The target is the putative pre-16S rRNA nuclease from the Terrabacteria group, possibly a single domain of it. The binder is a minibinder of 79 residues. All that follows about structure and binding, outcomes included, is computed from models, and none of it has been measured.

Target sequence: MRVLAVDVGSVRTGLAISDELGILASPLPALHRTESIRKDARAIAETADRLKAERIVVGLPVGLDGTEGPAATMAREMAERISRYTRIPVVLHDERWTTVEAAERLREAGLDSRRARRVVDSQAAAVLLESYLETARQITPEDAGAP

Starting binder sequence: QSRKEQFAELGNMVKIEDGRLQIKFTNIIVIPGYDEEELDSMSDKEIAEMLKNLEEFFESQLTKKDKKELNEIIEKLSQ

Predicted structure:
Amino acid sequence: MRVLAVDVGSVRTGLAISDELGILASPLPALHRTESIRKDARAIAETADRLKAERIVVGLPVGLDGTEGPAATMAREMAERISRYTRIPVVLHDERWTTVEAAERLREAGLDSRRARRVVDSQAAAVLLESYLETARQITPEDAGAP
Amino acid sequence: QSRKEQFAELGNMVKIEDGRLQIKFTNIIVIPGYDEEELDSMSDKEIAEMLKNLEEFFESQLTKKDKKELNEIIEKLSQ
């Protein structure tokens, strides 16, 4: 299952794509935000269609106490707008607990790698995608022991 | 009775938000791309089948509670 992850920012939209098995997450070049959320949403939907994504995952940045600020409002609006331009299901992924753990793991890997600093714009989308793929994959007893 | 009103009577999981179908699961929110006009034109049976298909598509991401609540909604629509 190929998944496109979308991290909505104020200046840029971070993107990441999985392989067709939904195992590995790879960052993509970020998109610049325009003055039109509709144009931004259409560009994301077209990207998903071109890459043959089967799901579009939009990060929902919720505070640990469950509160939603302007970033969450923007993410919700973007997800709704994307859904108007494609039949690919759009998913809002709540990352409160998994975001902290996944971000820490990627932060540790990224801080130890100079190459990771150069992909900062889409690193959040890759973290989001890895978190989503982890929750979408059922873990069997054999898989629980594997790396 | 509109679909918006019907879904509101069935609980908080399935609703129409900003004119589009939204399904709130424990860990994810799914927006499958159905608008309010399309939903109003569908039969209860068609909506129940659509919800069953979404359950299968997202099965690995649904808790037992999510599956139970969604199946209760599907059953009510199938009556």

In the starting model, the binder's third strand lies along the target strand that holds V90, V91 and L92. Binder I29 and I31 pair with L92 and V90 through backbone hydrogen bonds, while the side chains of I28, I29 and I31 rest on V91, L92 and A79.

The binder's third helix covers a neighboring patch. F57 and F58 lie against the target's R55, and F58 also reaches V91. S60 hydrogen-bonds to the backbone of A136, and Q61 to R55, Y132 and T135. At the other edge, binder R20 sits among the target's E80, S83 and R84, and the backbone of G33 bonds to R87. Each round below alters one or two binder residues in the best design so far, called the template.

### Round 1: I29T/Q61W

The changes fall at I29 in strand 3 and Q61 in helix 3. Together they are predicted to impair binding severely, and the template stays as it was. I29 contributes a backbone bond and side-chain contact at L92; Q61 bonds to R55, Y132 and T135. With T29 and W61, the model no longer places the binder reliably. Tryptophan is bulky and lacks glutamine's amide, which may be the trouble, but this round cannot separate the two changes.

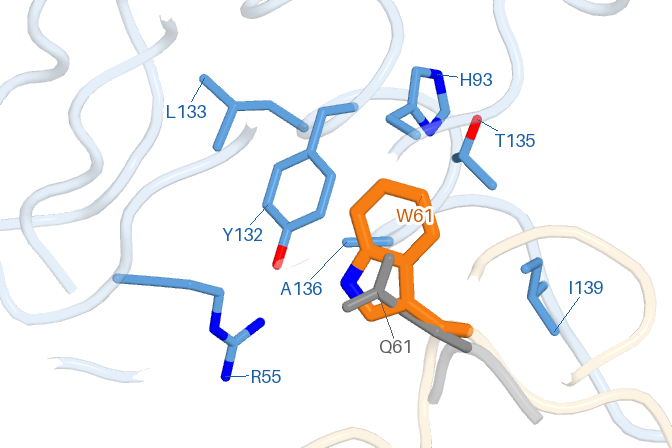
Close-up of Q61W, with the old side chain in gray, the new one in orange and target residues R55, H93, Y132, L133, T135, A136 and I139 in blue. Here and below, any dashes link polar atoms that lie close in one sampled model; only those that persist from model to model count as bonds in the text.

### Round 2: I29P/Y34N

Here I29 becomes proline and Y34, in the loop after strand 3, becomes asparagine. The modelled interface deteriorates drastically, so neither change is kept. I29 pairs with the target's L92 through its backbone, whereas Y34 only grazes R87. No dependable placement survives. Proline lacks the backbone hydrogen that strand pairing can use, so it is the likelier culprit, though the pair was tried only together.

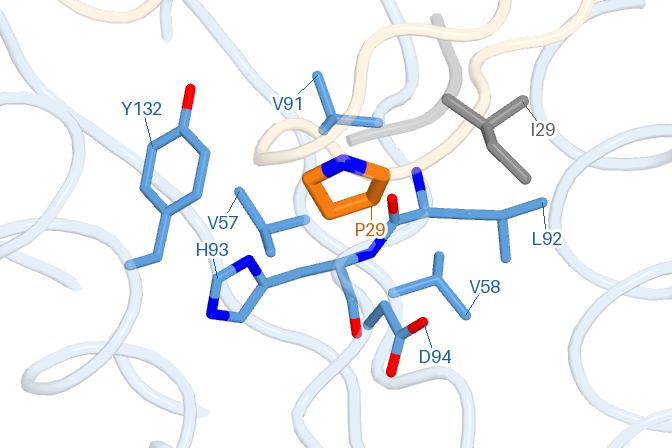
Close-up of I29P, laid onto the earlier design's pose, with target residues V57, V58, V91, L92, H93, D94 and Y132.

### Round 3: I29T

Now I29T is made alone, and it is computed to be favorable; T29 joins the template. The listed contacts do not explain the gain, because T29 keeps both the backbone pairing with L92 and the side-chain contact there. The result does shed light on round 1: threonine is acceptable at this position, so suspicion there shifts to Q61W.

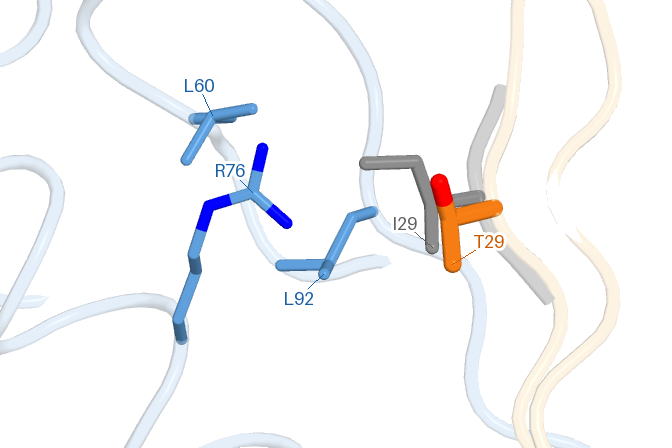
Close-up of I29T, with target residues L60, R76 and L92.

### Round 4: Q61F

Q61 in helix 3 is replaced by phenylalanine, with nothing else altered. Predicted affinity is far lower, and Q61 stays. The glutamine bonds to the target's R55, Y132 and T135 and lies against Y132 and A136; with F61 the model finds no trustworthy arrangement. Phenylalanine can offer an aromatic face to Y132 but cannot hydrogen-bond through its side chain, a probable reason for the loss.

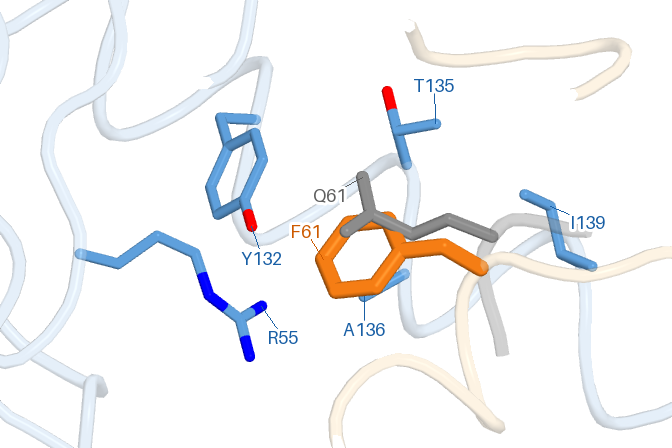
Close-up of Q61F, with target residues R55, Y132, T135, A136 and I139.

### Round 5: D18A/K64A

Two charged residues become alanine: D18, in a loop, and K64, in helix 4. The pair is predicted to diminish binding greatly, and the template is unchanged. D18 rests on the target's E80 and bonds to R84 through its backbone, while K64 makes only marginal contact with E142. The altered binder has no well-defined pose. Alanine removes the polar group at both sites, which may matter, but the damage cannot be assigned to either one.

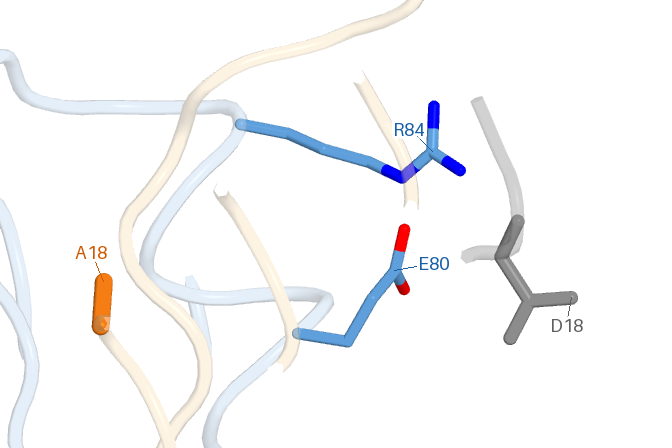
Close-up of D18A, laid onto the earlier design's pose, with target residues E80 and R84.

### Round 6: D18N/F57M

D18 changes again, this time to asparagine, along with F57 in helix 3, which becomes methionine. The modelled interface improves, and both changes enter the template. N18 keeps the backbone bond to the target's R84. M57 likewise keeps its backbone bond to R55, but its side chain now rests on P89 instead of R55. Asparagine stays polar while removing a negative charge beside E80, which may help; how much each change contributes is unknown.

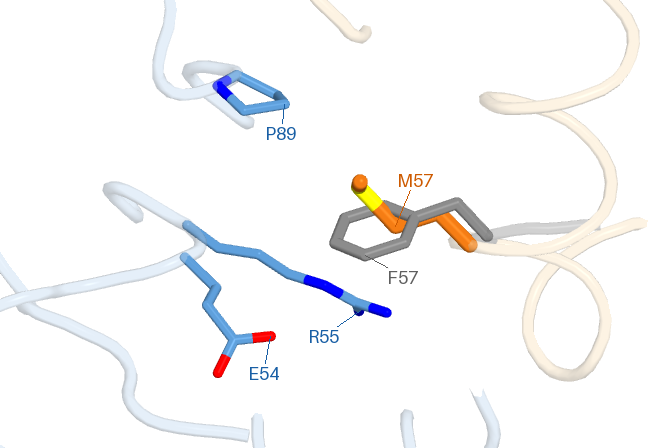
Close-up of F57M, with target residues E54, R55 and P89.

### Round 7: I28N/F58I

This round alters I28, in strand 3, and F58, in helix 3. The result is computed to be strongly unfavorable, and both originals remain. I28 sits on the target's V91, and F58 covers R55, P89 and V91. After the changes, the binder cannot be positioned with any certainty. One plausible reason is that asparagine is a poor polar match for V91, but the loss of F58's aromatic ring could matter as much.

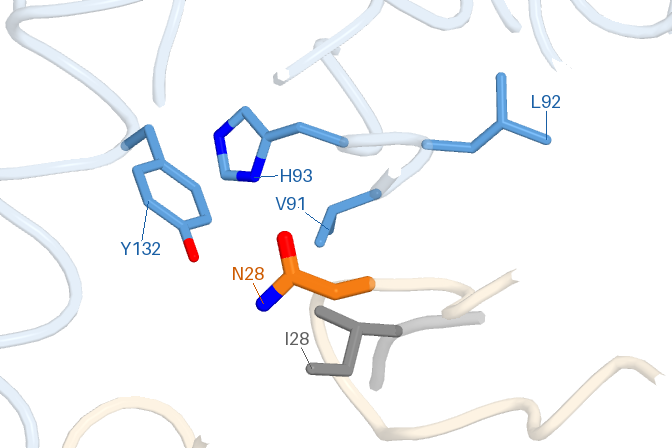
Close-up of I28N, with target residues V91, L92, H93 and Y132.

### Round 8: I31V/S60D

I31 in strand 3 is shortened to valine, and S60 in helix 3 becomes aspartate. Predicted affinity drops sharply, so the template holds. V31 keeps its backbone pairing with V90 but loses contact with A79 and S83. D60 gains a salt bridge with the target's R55 and gives up S60's bond to the backbone of A136. Meanwhile Q61 loses its bonds to R55 and Y132. Perhaps the new negative charge draws R55 away from Q61, making the salt bridge a poor trade.

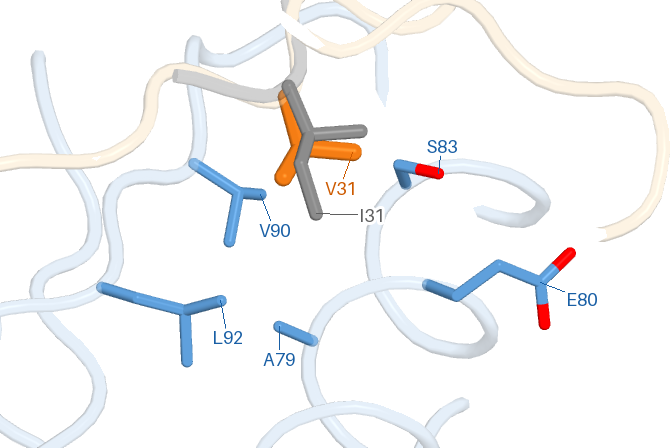
Close-up of I31V, with target residues A79, E80, S83, V90 and L92.

### Round 9: G33V/M57S

The loop residue G33 becomes valine and M57 becomes serine. Together they are predicted to impair binding badly, and neither is adopted. V33 makes fuller contact with the target's R87 than glycine did. S57 retains the backbone bond to R55, but the contact with P89 is gone. Serine is small and polar, so it probably cannot replace methionine against that proline; any harm from V33 remains unresolved.

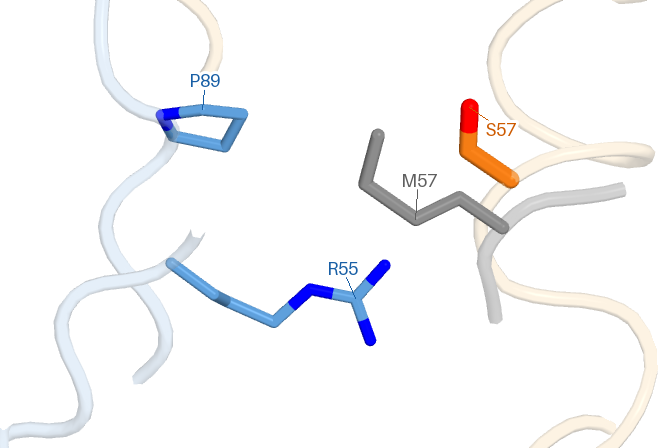
Close-up of M57S, with target residues R55 and P89.

### Round 10: E38R/S60G

E38, in helix 2, becomes arginine, and S60 becomes glycine. The modelled interface worsens dramatically, and the template is retained. E38 forms a salt bridge with the target's R87; R38 has no lasting partner. G60 loses the bond to A136's backbone and only brushes I139 and T140, as the whole binder shifts. Placing arginine where the target already presents one likely brings repulsion, though the glycine may share the blame.

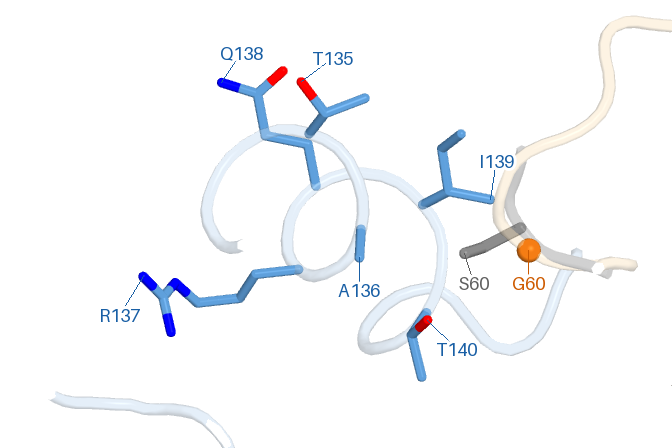
Close-up of S60G, with target residues T135, A136, R137, Q138, I139 and T140.

### Round 11: V30M/F58Y

V30, in strand 3, becomes methionine, and F58 becomes tyrosine. Binding is predicted to be much weaker, so both changes are dropped. V30 has only light contact with the target's P89, V90 and V91, whereas F58 presses on R55, P89 and V91. The model gives the new pair no credible pose. Tyrosine keeps the ring but adds a polar hydroxyl, which may suit this largely greasy contact poorly. The larger M30 could also be at fault.

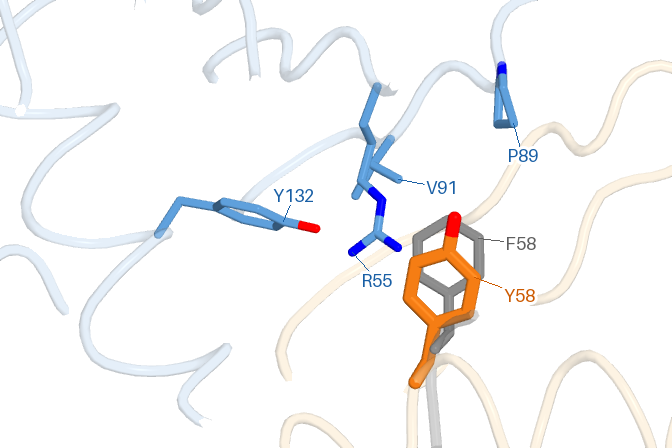
Close-up of F58Y, with target residues R55, P89, V91 and Y132.

### Round 12: I31V/Q61L

I31V returns, now paired with leucine at Q61. The combination is computed to be highly unfavorable, and the template does not move. I31 touches A79 and S83 while pairing with V90; Q61 supplies hydrogen bonds to the target's R55, Y132 and T135. Confidence in the binder's placement is lost. Leucine is close to glutamine in size but cannot form those bonds, a likely contributor, although I31V is present in both of its failures.

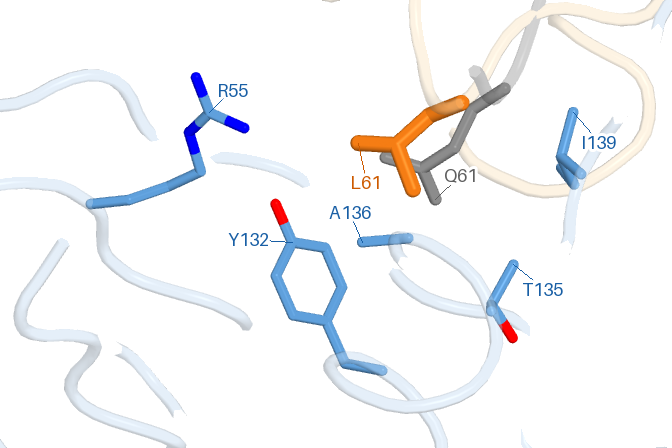
Close-up of Q61L, with target residues R55, Y132, T135, A136 and I139.

### Round 13: P32L/E56K

P32, at the end of strand 3, becomes leucine, and E56, in helix 3, becomes lysine. The pair is predicted to boost binding, and both join the template. L32 settles on the target's P89, which P32 merely skimmed. Position 56 has no steady contact before or after. The gain comes even though R20 loses its contact with E80 and its bond to S83. Leucine's larger greasy side chain plausibly suits P89, but E56K has not been tested apart from it.

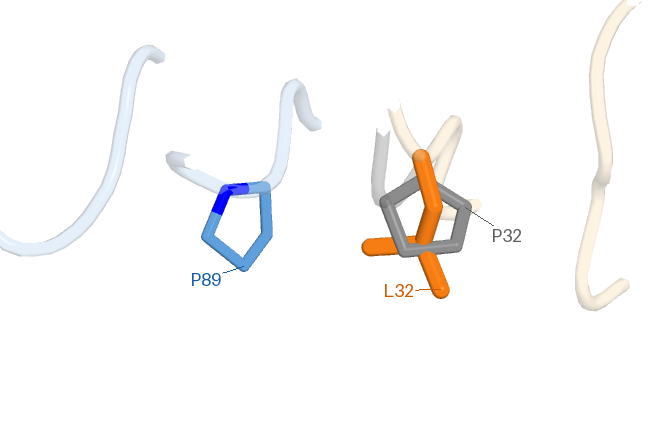
Close-up of P32L, with target residue P89.

### Round 14: R20D/T29I

R20, in strand 2, becomes aspartate, and T29 goes back to isoleucine. Predicted affinity is much lower, and the template stands. R20 lies against the target's R84 despite their like charges, and T29 pairs with L92 through its backbone. With both replaced, no firm pose emerges. Aspartate is far shorter than arginine and may lose that packing. Isoleucine was workable here in the starting design, though that does not clear it in this setting.

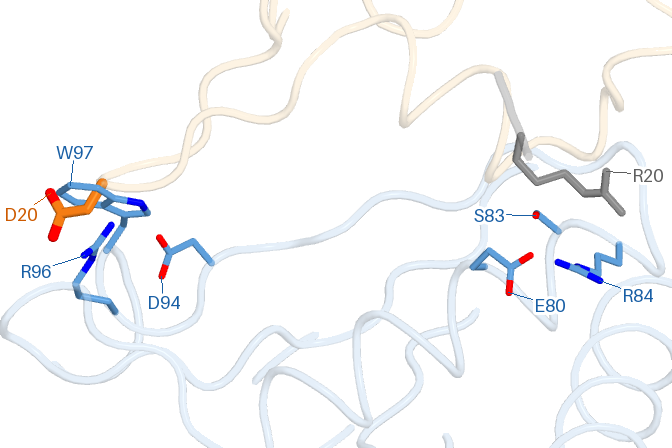
Close-up of R20D, laid onto the earlier design's pose, with target residues E80, S83, R84, D94, R96 and W97.

### Round 15: I28Q

I28 alone becomes glutamine. The modelled interface is essentially unchanged, and I28 is kept. Q28 still rests on the target's V91 and adds a hydrogen bond to Y132, while neighboring Q61 loses its packing on that same tyrosine. The gain and loss may roughly cancel. A polar side chain is therefore not ruled out here, which leaves the cause of round 7's failure open.

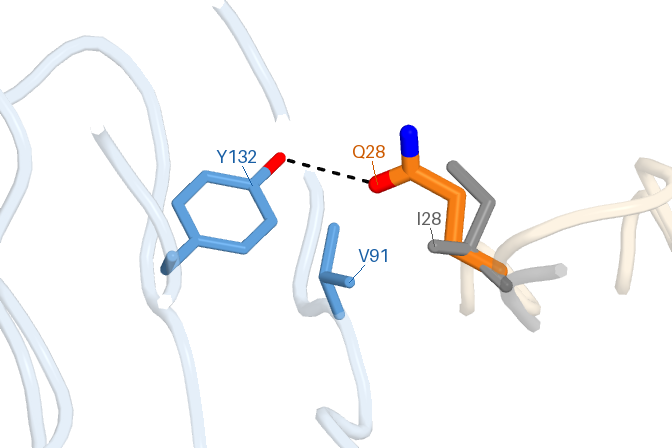
Close-up of I28Q, with target residues V91 and Y132.

### Round 16: R20E/L54G

R20 becomes glutamate, and L54, in helix 3, becomes glycine. These are predicted to diminish binding heavily, and neither is carried forward. R20 lies on the target's R84; L54 has no steady contact with the target. Once again the binder has no convincing placement. Glutamate would put a negative charge near E80, a possible source of repulsion, but glycine within a helix is a second suspect.

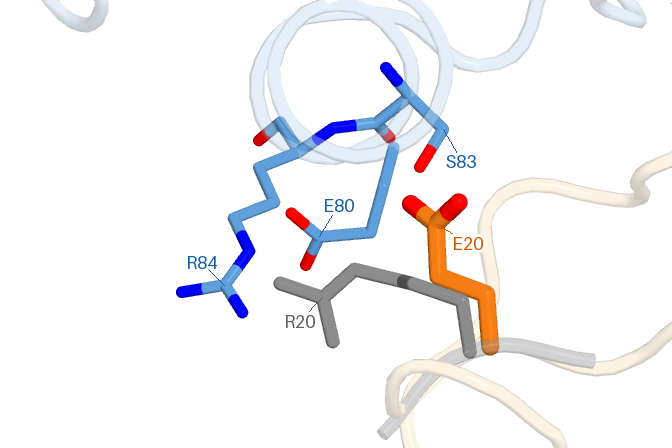
Close-up of R20E, laid onto the earlier design's pose, with target residues E80, S83 and R84.

### Round 17: R20T/G33A

R20 becomes threonine and G33 becomes alanine. The pair is computed to be unfavorable, though less severely than the two previous changes at R20, and the template remains. T20 only lightly meets E80, S83 and R84. A33 rests on the target's R87 but loses glycine's backbone bond to it. N18 and Q22 gain hydrogen bonds to E80, yet M57 and F58 both come away from P89. Threonine's short side chain may be unable to fill arginine's place.

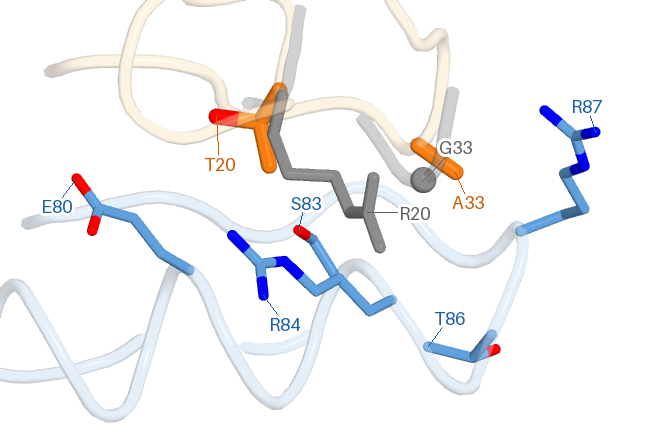
Close-up of R20T and G33A, with target residues E80, S83, R84, T86 and R87.

### Round 18: S60N

S60 alone becomes asparagine. Predicted affinity is about level with the template's, so S60 stays. The serine's bond to the backbone of the target's A136 disappears, and N60 makes only loose contact with the stretch from T135 to T140. Evidently the model does not depend on that single bond; asparagine is also polar, which may help it pass.

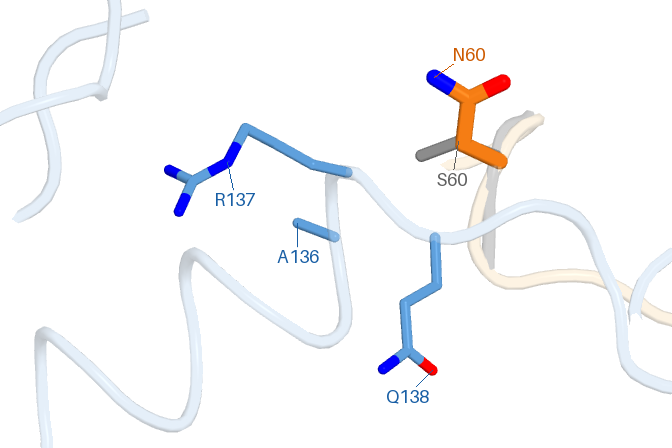
Close-up of S60N, with target residues A136, R137 and Q138.

### Round 19: L54I

L54 alone becomes isoleucine. The computed effect is neutral, and the leucine is retained. Neither side chain has a steady contact with the target, and the two are alike in size and greasiness, which fits the lack of change.

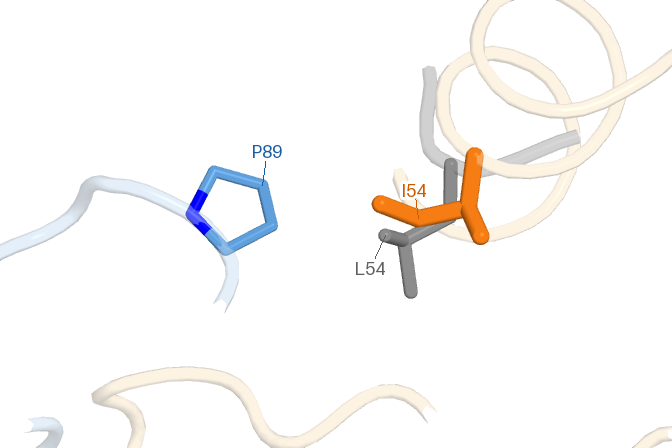
Close-up of L54I, with target residue P89.

### The final design

The best design overall is the template from round 13, carrying D18N/I29T/P32L/E56K/F57M. It is predicted to bind far better than the starting design, with a confidently modelled interface.

Final binder sequence: QSRKEQFAELGNMVKIENGRLQIKFTNITVILGYDEEELDSMSDKEIAEMLKNLEKMFESQLTKKDKKELNEIIEKLSQ

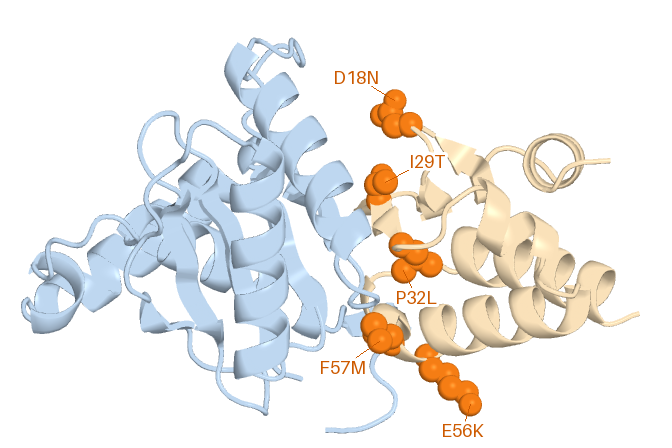
The whole final complex, with the target in pale blue, the binder in pale orange and the side chains that differ from the start as orange spheres.

### What this target wants from a binder

The predictions favor a strand that pairs with the target's V90 and L92. Position 29 does this as isoleucine or threonine, with threonine preferred when tested alone; proline is best avoided. I31 is worth keeping, although valine failed only in company. Position 28 accepts isoleucine or glutamine over V91.

Around P89, the predictions favor greasy side chains: L32, M57 and the aromatic F58. Serine at 57 and isoleucine or tyrosine at 58 all came with large losses, each alongside another change.

Q61 is the clearest requirement. It calls for a side chain that can hydrogen-bond with R55 and Y132, and phenylalanine alone was enough to undo the modelled complex. Position 60 is more forgiving, since asparagine matches serine; aspartate and glycine failed only beside other changes.

At the charged edge, the predictions favor a long arginine at position 20, a neutral, polar asparagine at 18, and a negative E38 facing R87. G33 is best left as glycine. The evidence at these four positions comes from paired changes, so it is suggestive rather than settled.